# Fitting a nanobody to a strand of a BrnT family toxin

A lone tryptophan marks this site on a BrnT family toxin, lying beside a β-strand in which isoleucines alternate with polar residues. The binder is a 122-residue nanobody. All structures and outcomes here are computed, and none comes from an experiment.

Target: MKFEWDAGKSVSNQEKHGIDFETAQRLWRDESRIEIQAPYPVEDRWILLGRLHGKIWAMVYTMRGDSVRIISVRRARKREVELYEG

Starting nanobody: ELQLVESGGGLVQAGGSLTVSCAASGRTDGIYAMAWSRQAPGKERELVAGITSDGSTNYADTVKGRFTISRDNAKNTLYLQMNSLKPEDTAMYYCAAKVVRRGPPTIKRTYWGQGTQVTVSG

In silico complex, binder last:
């Protein structure tokens, strides 16, 4: 799996949400992750719900060819945690 | 909702054979792949074998030639035939199903069973 992102956005995501995109790519190691289509103008976006270091995160991403482009990552909201846990 | 229940695990001597089964029940629509994974104590879960809805199969190198994955679509049951078992094959074996549910929104997720223990002695 190949990943890409805007470096400035990764830095600001660490400041704002406590995780940078280099770390967040490990969310794909969660074999119980959920991927939810999130319609967006001009491109298909997805929300990944996954566990990393005991926390549930929500990552917005899009596909660029065979690469995952990470757009943003935040802590999962209550309803997203409920969906993840079943 | 989709439920996966594994069975057929047990104690077997090295060199022996064992078949584990996984029964899928409940909401089985949208399954596009199924797989067996295993986890030994203190190790991460690893893929053993997979089968897609079109029947294509794949195997981990450590089990090629010894293990065979198959699926009985009429019974919604996944099988793993394990031959020439080695102590290194000792693990909890988990069934997995990859599902897509069309929406809005479309949701993709993997469902897991509770596992069945396979122990190879000798």
């Amino acid at each position: 799996m190949k990943f890409e992102w805007d470096a400035g956005k990764s830095v600001s995501n660490q400041e704002k949400h406590g995780i940078d995109f280099e770390t967040a790519q490990r969310l794909w190691r969660d074999e119980s992750r959920i991927e939810i289509q999130a319609p967006y103008p001009v491109e298909d976006r997805w929300i990944l719900l996954g566990r990393l270091h005991g926390k549930i995160w929500a990552m917005v991403y899009t596909m660029r060819g065979d690469s995952v482009r990470i757009i943003s990552v935040r802590r999962a909201r209550k309803r997203e945690v409920e969906l993840y846990e079943g | 909702e989709l439920q996966l229940v594994e069975s057929g695990g047990g104690l077997v001597q090295a060199g022996g054979s064992l078949t584990v089964s996984c029964a899928a029940s409940g909401r089985t629509d949208g399954i596009y792949a199924m797989a067996w994974s295993r986890q030994a104590p203190g190790k991460e879960r690893e893929l053993v074998a997979g089968i897609t809805s079109d029947g294509s199969t794949n195997y981990a190198d450590t089990v090629k030639g010894r293990f065979t994955i198959s699926r009985d679509n009429a019974k919604n049951t996944l099988y793993l035939q394990m031959n020439s078992l080695k102590p290194e094959d000792t693990a909890m074996y988990y069934c997995a199903a990859k599902v897509v549910r069309r929406g809005p929104p479309t949701i993709k997720r993997t469902y897991w069973g509770q596992g069945t223990q396979v122990t190879v002695s000798g």

Numbering is sequential along each chain, and residues belong to the binder unless marked as the target's.

The starting design, our first running best, lays its CDR3 loop along that strand. T106 and K108 pair backbone to backbone with target Q37 and E35, and K108 also leans on the tryptophan, target W46. P105 and I107 rest against target I36, and R109 against target I34. From the framework, R45 and W112 engage target E31.

## 1. K108→G

Does K108→G show enhanced affinity over the running best?

Prediction: No, greatly diminished.

Glycine can still form backbone hydrogen bonds, but it has no side chain to cover target W46 and makes a strand more flexible. Either effect could explain why this candidate has no reliable placement on the toxin.

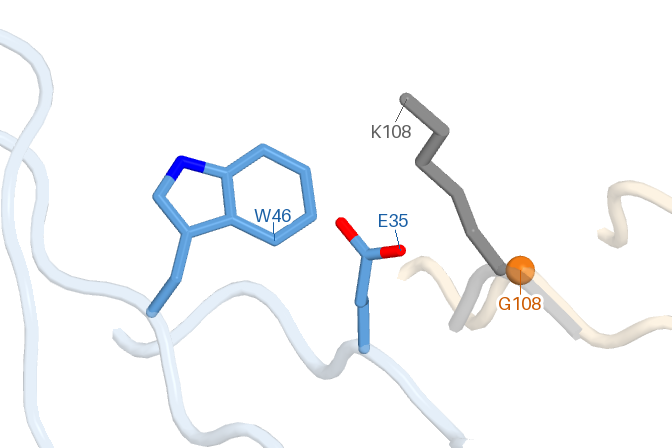
K108→G beside target E35 and W46, with the old side chain gray, the new residue orange and the target's residues blue. Throughout, dashed lines are the polar contacts of just the one model drawn; the discussion ignores those that don't recur across predictions.

## 2. T106→I + R109→G

What is the binding consequence of T106→I + R109→G?

Prediction: Sharply reduced binding.

Isoleucine lacks threonine's hydroxyl beside target Q37, and glycine removes the side chain lying against target I34. No dependable complex emerges, so the two effects cannot be separated.

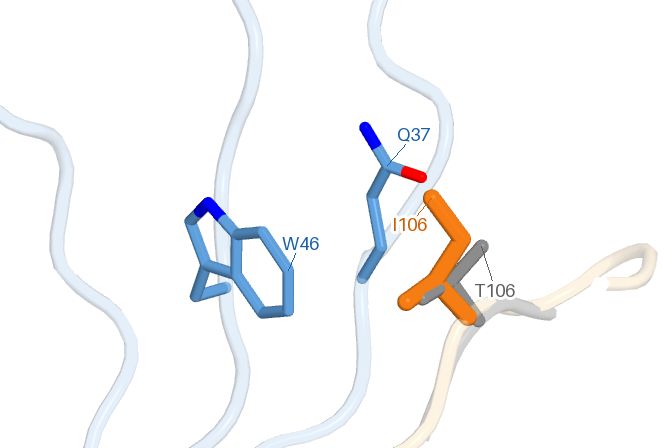
T106→I beside target Q37 and W46.

## 3. T106→I + R109→Y

Would you expect T106→I + R109→Y to loosen the binder's hold?

Prediction: Yes, it loosens considerably.

I106 keeps the backbone pairing with target Q37 but trades the additional hydrogen bond for packing. Y109 still meets target I34. Elsewhere, K98 now sits near target R33, so charge repulsion may add to the cost.

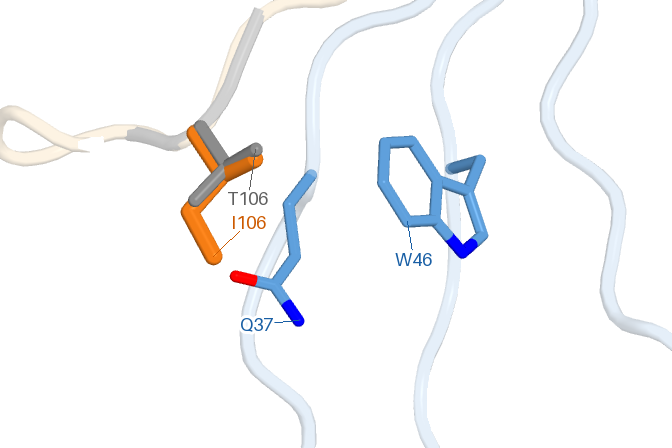
T106→I with target Q37 and W46.

## 4. D54→G + T106→P

Does D54→G + T106→P bind more tightly than the running best?

Prediction: No, binding is far weaker.

The candidate finds no convincing position. D54, in CDR2, has no stable contact to lose, making proline the likelier cause: it lacks the amide hydrogen used in strand pairing, and here it would face target Q37.

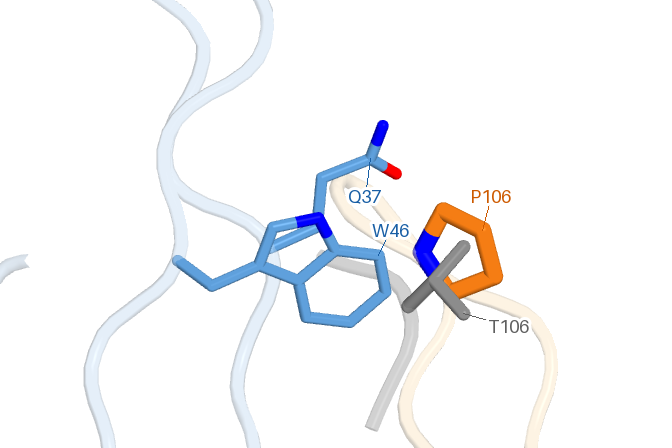
T106→P laid onto the earlier design's pose, near target Q37 and W46.

## 5. T106→S + R109→K

What is the net effect of T106→S + R109→K?

Prediction: A large net loss in binding.

Both replacements are conservative. S106 still pairs with the backbone of target Q37, and K109 still rests on target I34. The additional hydrogen bond to target Q37 disappears, though that hardly explains so large a drop.

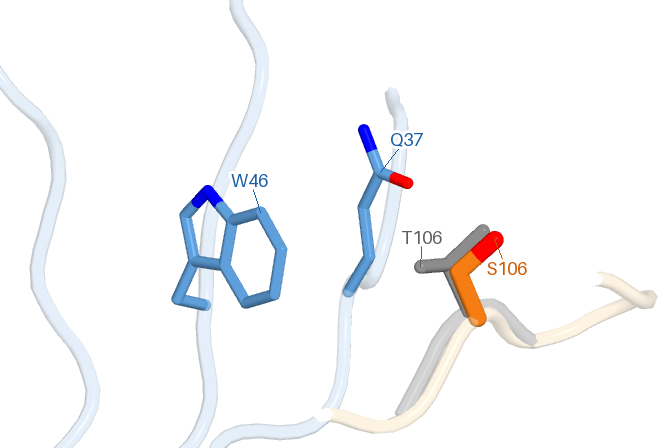
T106→S beside target Q37 and W46.

## 6. N58→K + R109→K

If N58→K + R109→K were the only differences, would binding remain the same?

Prediction: No, it would decrease.

Position 58, in CDR2, makes no lasting contact either way. K109 only grazes target R33 and I34, and R45 loses its salt bridge with target E31. Lysine may be a poor stand-in for the broader arginine, although that replacement is not isolated.

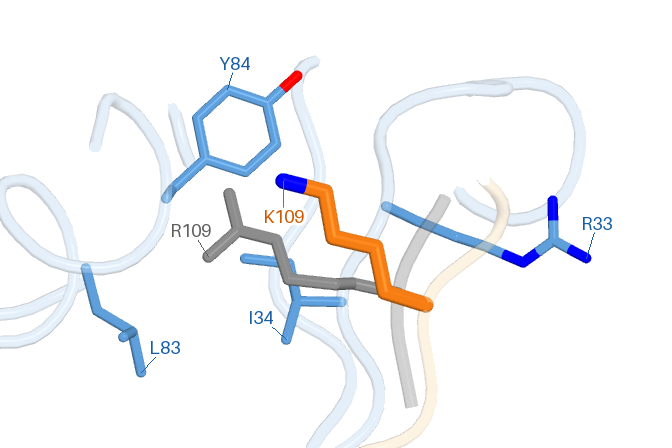
R109→K among target R33, I34, L83 and Y84.

## 7. P105→K

Does P105→K show enhanced affinity over the running best?

Prediction: No, comparable.

Lysine lies against target I36 as proline does, presumably using the hydrocarbon part of its side chain. The ring appears dispensable, but the running best keeps P105.

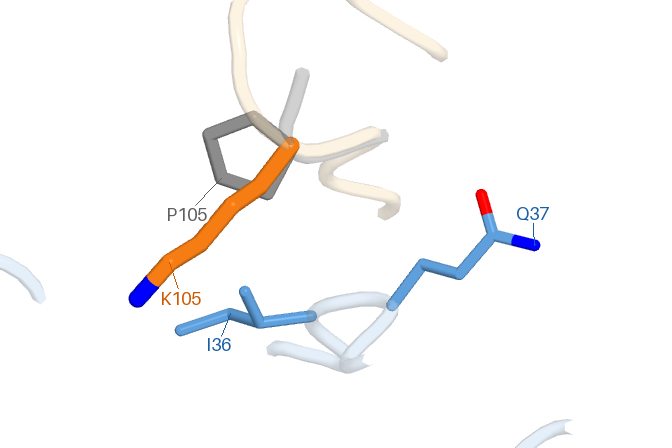
P105→K beside target I36 and Q37.

## 8. N58→K + R109→P

What does N58→K + R109→P mean for binding?

Prediction: Greatly reduced binding.

The binding mode becomes uncertain. N58 has no steady partner, whereas R109 lies against target I34. Proline probably both shortens that reach and distorts the backbone next to the paired K108.

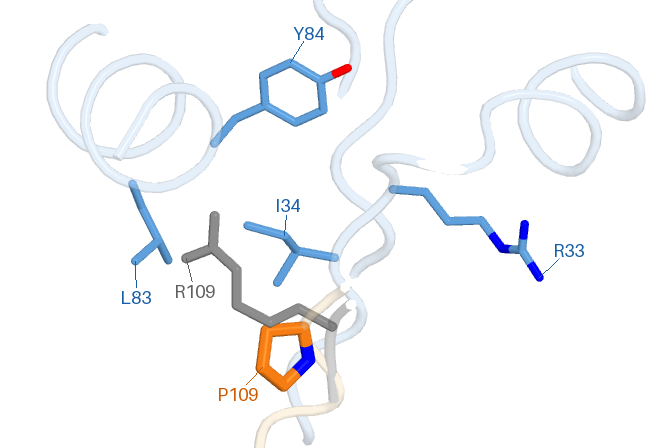
R109→P among target R33, I34, L83 and Y84.

## 9. T106→S

Would you expect T106→S alone to loosen the hold?

Prediction: Yes, it loosens.

Backbone pairing with target Q37 survives, but the additional hydrogen bond goes, even though serine has a hydroxyl. Threonine's methyl branch may orient that group and favor an extended backbone. The loss is milder than in candidate 5, suggesting that R109→K adds its own cost there.

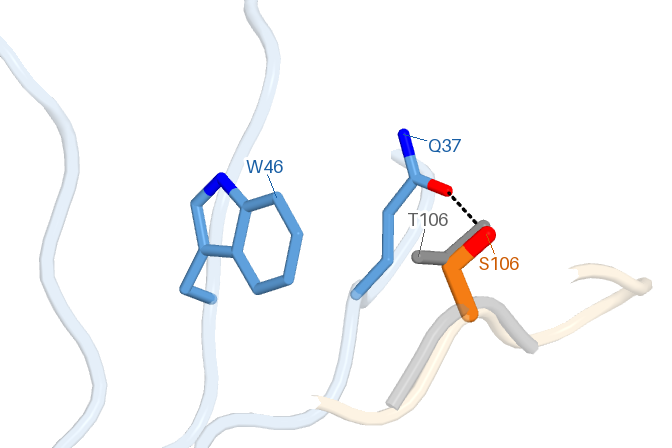
T106→S with target Q37 and W46.

## 10. K108→G + R109→I

Does K108→G + R109→I bind more tightly than the running best?

Prediction: No, binding is much weaker.

Isoleucine could in principle suit target I34, but glycine again strips away the side chain covering target W46. The complex is poorly defined, as with K108→G alone, so we learn little about I109.

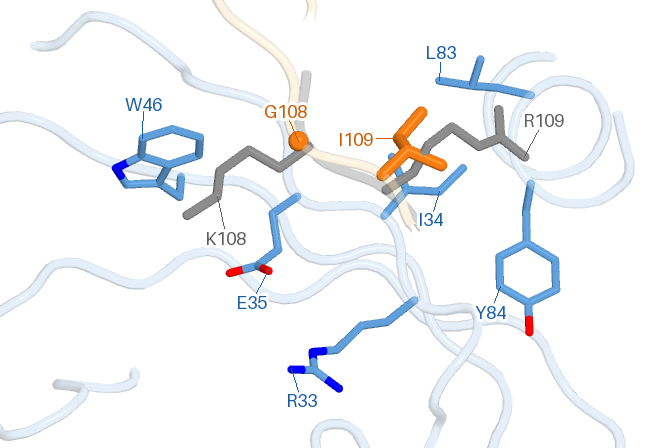
K108→G + R109→I laid onto the earlier design's pose, near target I34, E35 and W46.

## 11. D54→G + R109→P

What is the net effect of D54→G + R109→P?

Prediction: A large net loss in binding.

No trustworthy arrangement emerges. As in candidate 8, proline replaces the arginine against target I34 alongside a replacement at a noncontacting position, which points to proline as the shared problem.

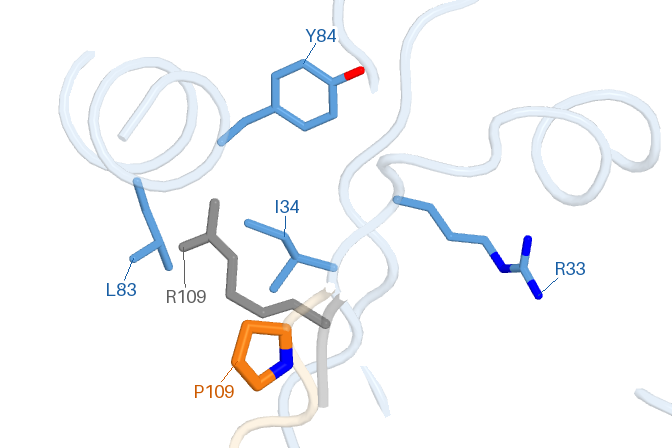
R109→P with target R33, I34, L83 and Y84.

## 12. V100→I + T106→P

If only V100→I + T106→P were introduced, would binding remain the same?

Prediction: No, it would fall steeply.

V100 has no persistent contact, and isoleucine adds just one carbon. The failure to settle on the toxin echoes candidate 4, again suggesting that proline disrupts pairing with target Q37.

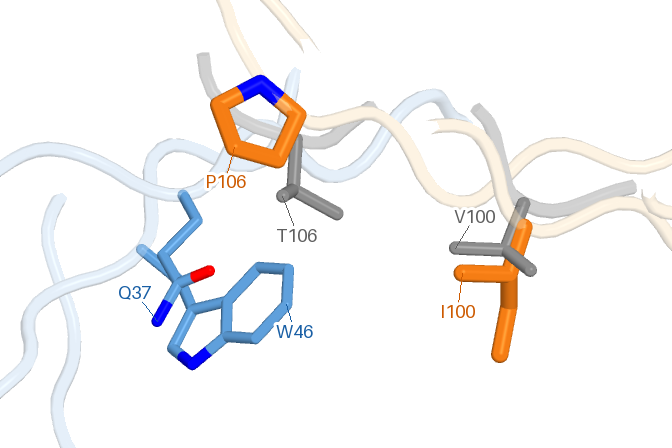
V100→I + T106→P with target Q37 and W46.

## 13. T106→H

Does T106→H show enhanced affinity over the running best?

Prediction: No, diminished.

Like serine, histidine preserves backbone pairing with target Q37 but loses the additional hydrogen bond and gains no packing. Polarity alone seems insufficient here.

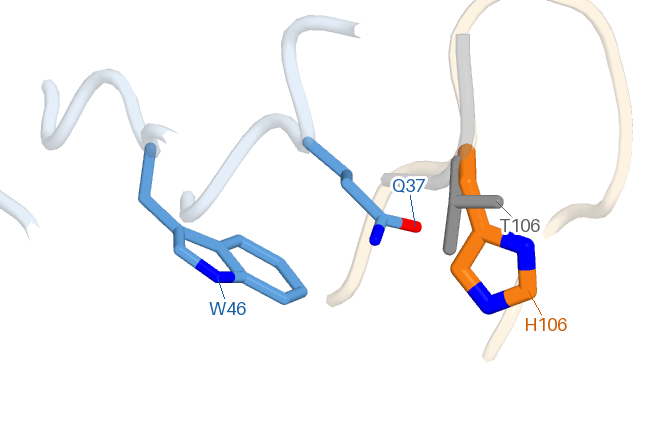
T106→H beside target Q37 and W46.

## 14. P105→V

What is the binding consequence of P105→V?

Prediction: Essentially unaltered binding.

Valine takes over proline's nonpolar contact with target I36. T106 loses its additional hydrogen bond to target Q37 without evident cost, so that bond alone probably does not explain the serine and histidine results. P105 stays.

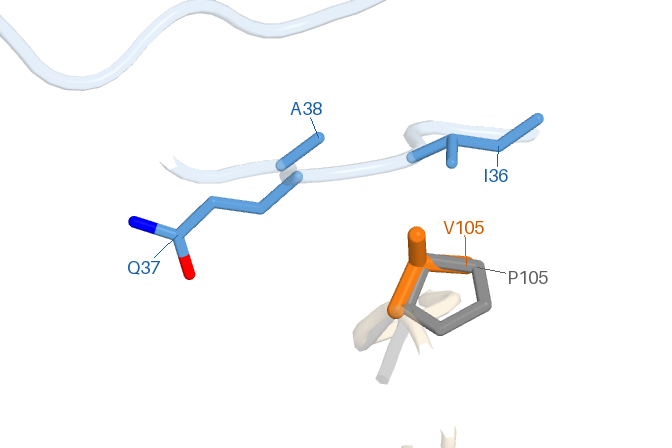
P105→V beside target I36, Q37 and A38.

## 15. T106→Y + R109→K

Would you expect T106→Y + R109→K to loosen the hold?

Prediction: Yes, it loosens severely.

Tyrosine may be too bulky beside target Q37, and lysine is already suspect against target I34. With no reliable complex to inspect, both explanations remain tentative.

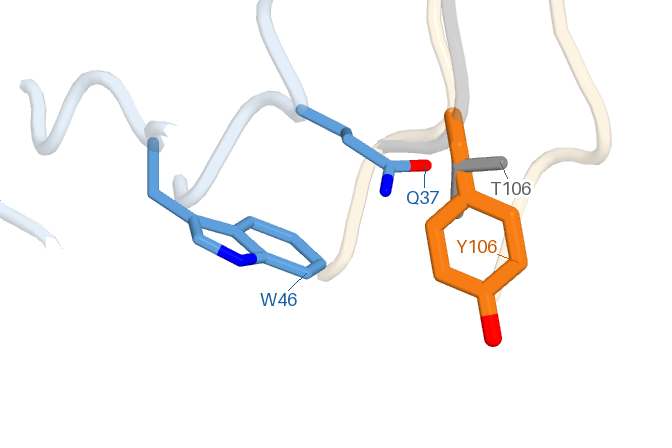
T106→Y beside target Q37 and W46.

## 16. K98→R + T106→I

Does K98→R + T106→I bind more tightly than the running best?

Prediction: Yes, far more tightly.

Where K98 has no steady contact, R98 forms a salt bridge with target E35, lies against target R33 and hydrogen-bonds to its backbone. These gains plausibly outweigh the repulsion between the two arginines. I106 keeps the backbone pairing and, in place of threonine's additional hydrogen bond, packs against target Q37 and W46.

The surroundings shift too. T110 gains a hydrogen bond to the backbone of target E31, W112 moves its own from there to target S32, and R45 loses its salt bridge.

T106→I also appears in candidates 2 and 3, so its company seems to matter, and neither replacement can take sole credit. Both enter the new running best.

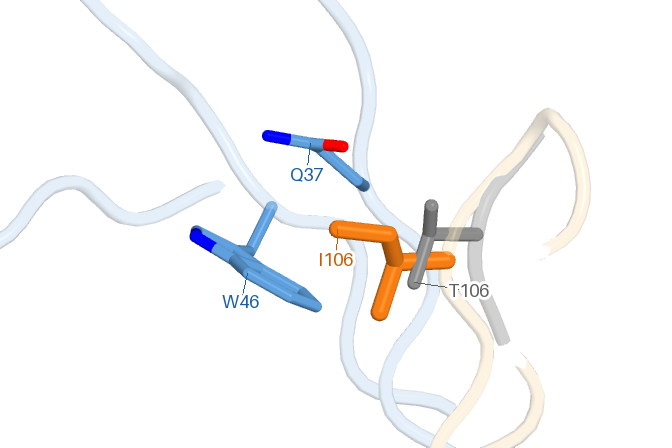
T106→I near target Q37 and W46.

## 17. R101→L

What is the net effect of adding R101→L?

Prediction: A net gain in binding.

Neither residue at this CDR3 position touches the target consistently, so contacts do not explain the gain. Leucine might help the loop's shape or ease its crowding of positive charges. L101 is carried forward.

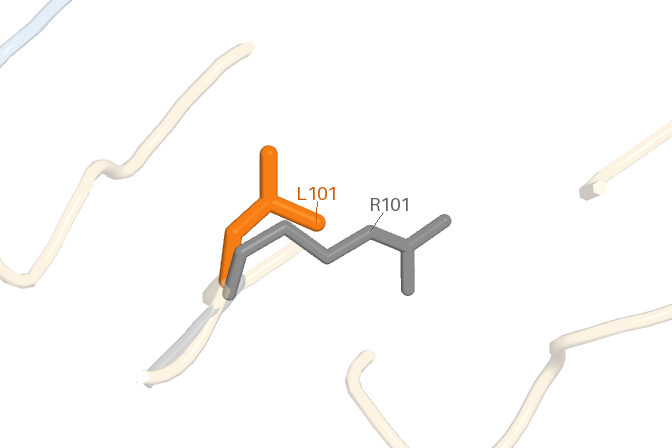
R101→L, with no target residue close enough to draw.

## 18. T110→D

If T110→D were the only difference from the running best, would binding remain the same?

Prediction: No, it would decrease sharply.

T110, in CDR3, hydrogen-bonds to the backbone of target E31. Aspartate replaces a hydroxyl donor with a negative charge near that glutamate, a likely reason the candidate has no clear binding mode.

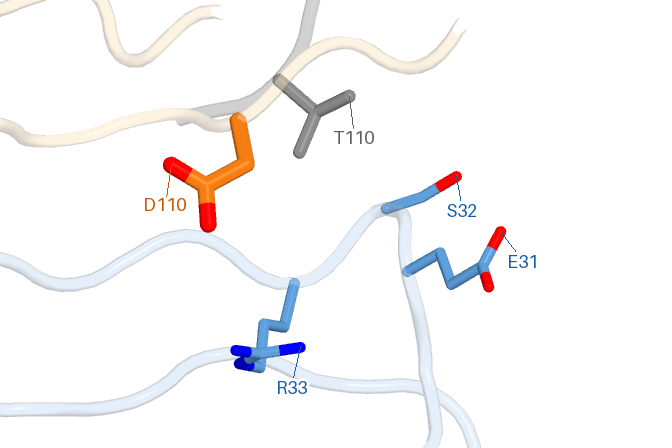
T110→D beside target E31, S32 and R33.

## 19. R98→K + V100→E

Does R98→K + V100→E show enhanced affinity over the running best?

Prediction: No, greatly diminished.

K98 loses arginine's contacts with target R33 and E35, while S37, L47 and T110 let go of target E31. The original R45 and W112 bonds to that glutamate return, and R109 reaches the backbone of target Y84, apparently without compensating. This supports a central role for R98, though E100, which like valine makes no steady contact, may contribute indirectly.

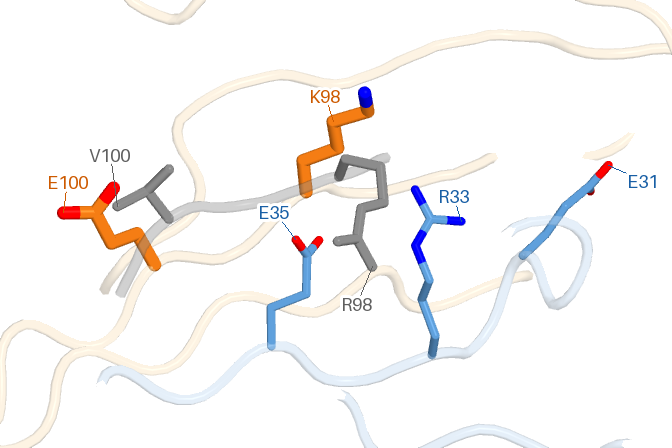
R98→K + V100→E with target E31, R33 and E35.

## What this target wants

The overall best is candidate 17, carrying K98→R + R101→L + T106→I, and it is predicted to bind far better than the start.

Final sequence: ELQLVESGGGLVQAGGSLTVSCAASGRTDGIYAMAWSRQAPGKERELVAGITSDGSTNYADTVKGRFTISRDNAKNTLYLQMNSLKPEDTAMYYCAARVVLRGPPIIKRTYWGQGTQVTVSG

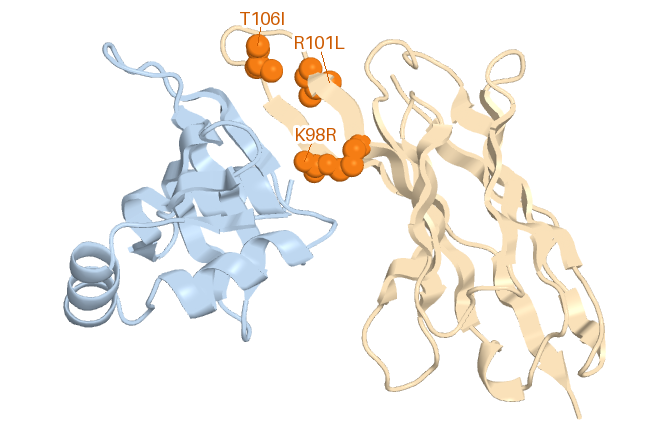
The final complex, with the target pale blue, the binder pale orange and side chains that differ from the start as orange spheres.

The predictions favor an extended CDR3 whose backbone at 106 and 108 pairs with target Q37 and E35. They favor a β-branched residue at 106, with isoleucine doing best in the company of R98, which spans target R33 and E35. Long side chains at 108 and 109 cover target W46 and I34, and R109 also hydrogen-bonds to the backbone of target L83.

Target I36 takes packing from I107 and from position 105, where proline, lysine and valine fare alike. T110 and framework S37, L47 and W112 gather around target E31. Away from the contacts, leucine is preferred to arginine at 101.

The predictions argue against glycine at 108, serine or histidine at 106 and aspartate at 110. On the less direct evidence of paired replacements, they also discourage proline at 106 or 109, tyrosine at 106, and giving up arginine at 98 or 109.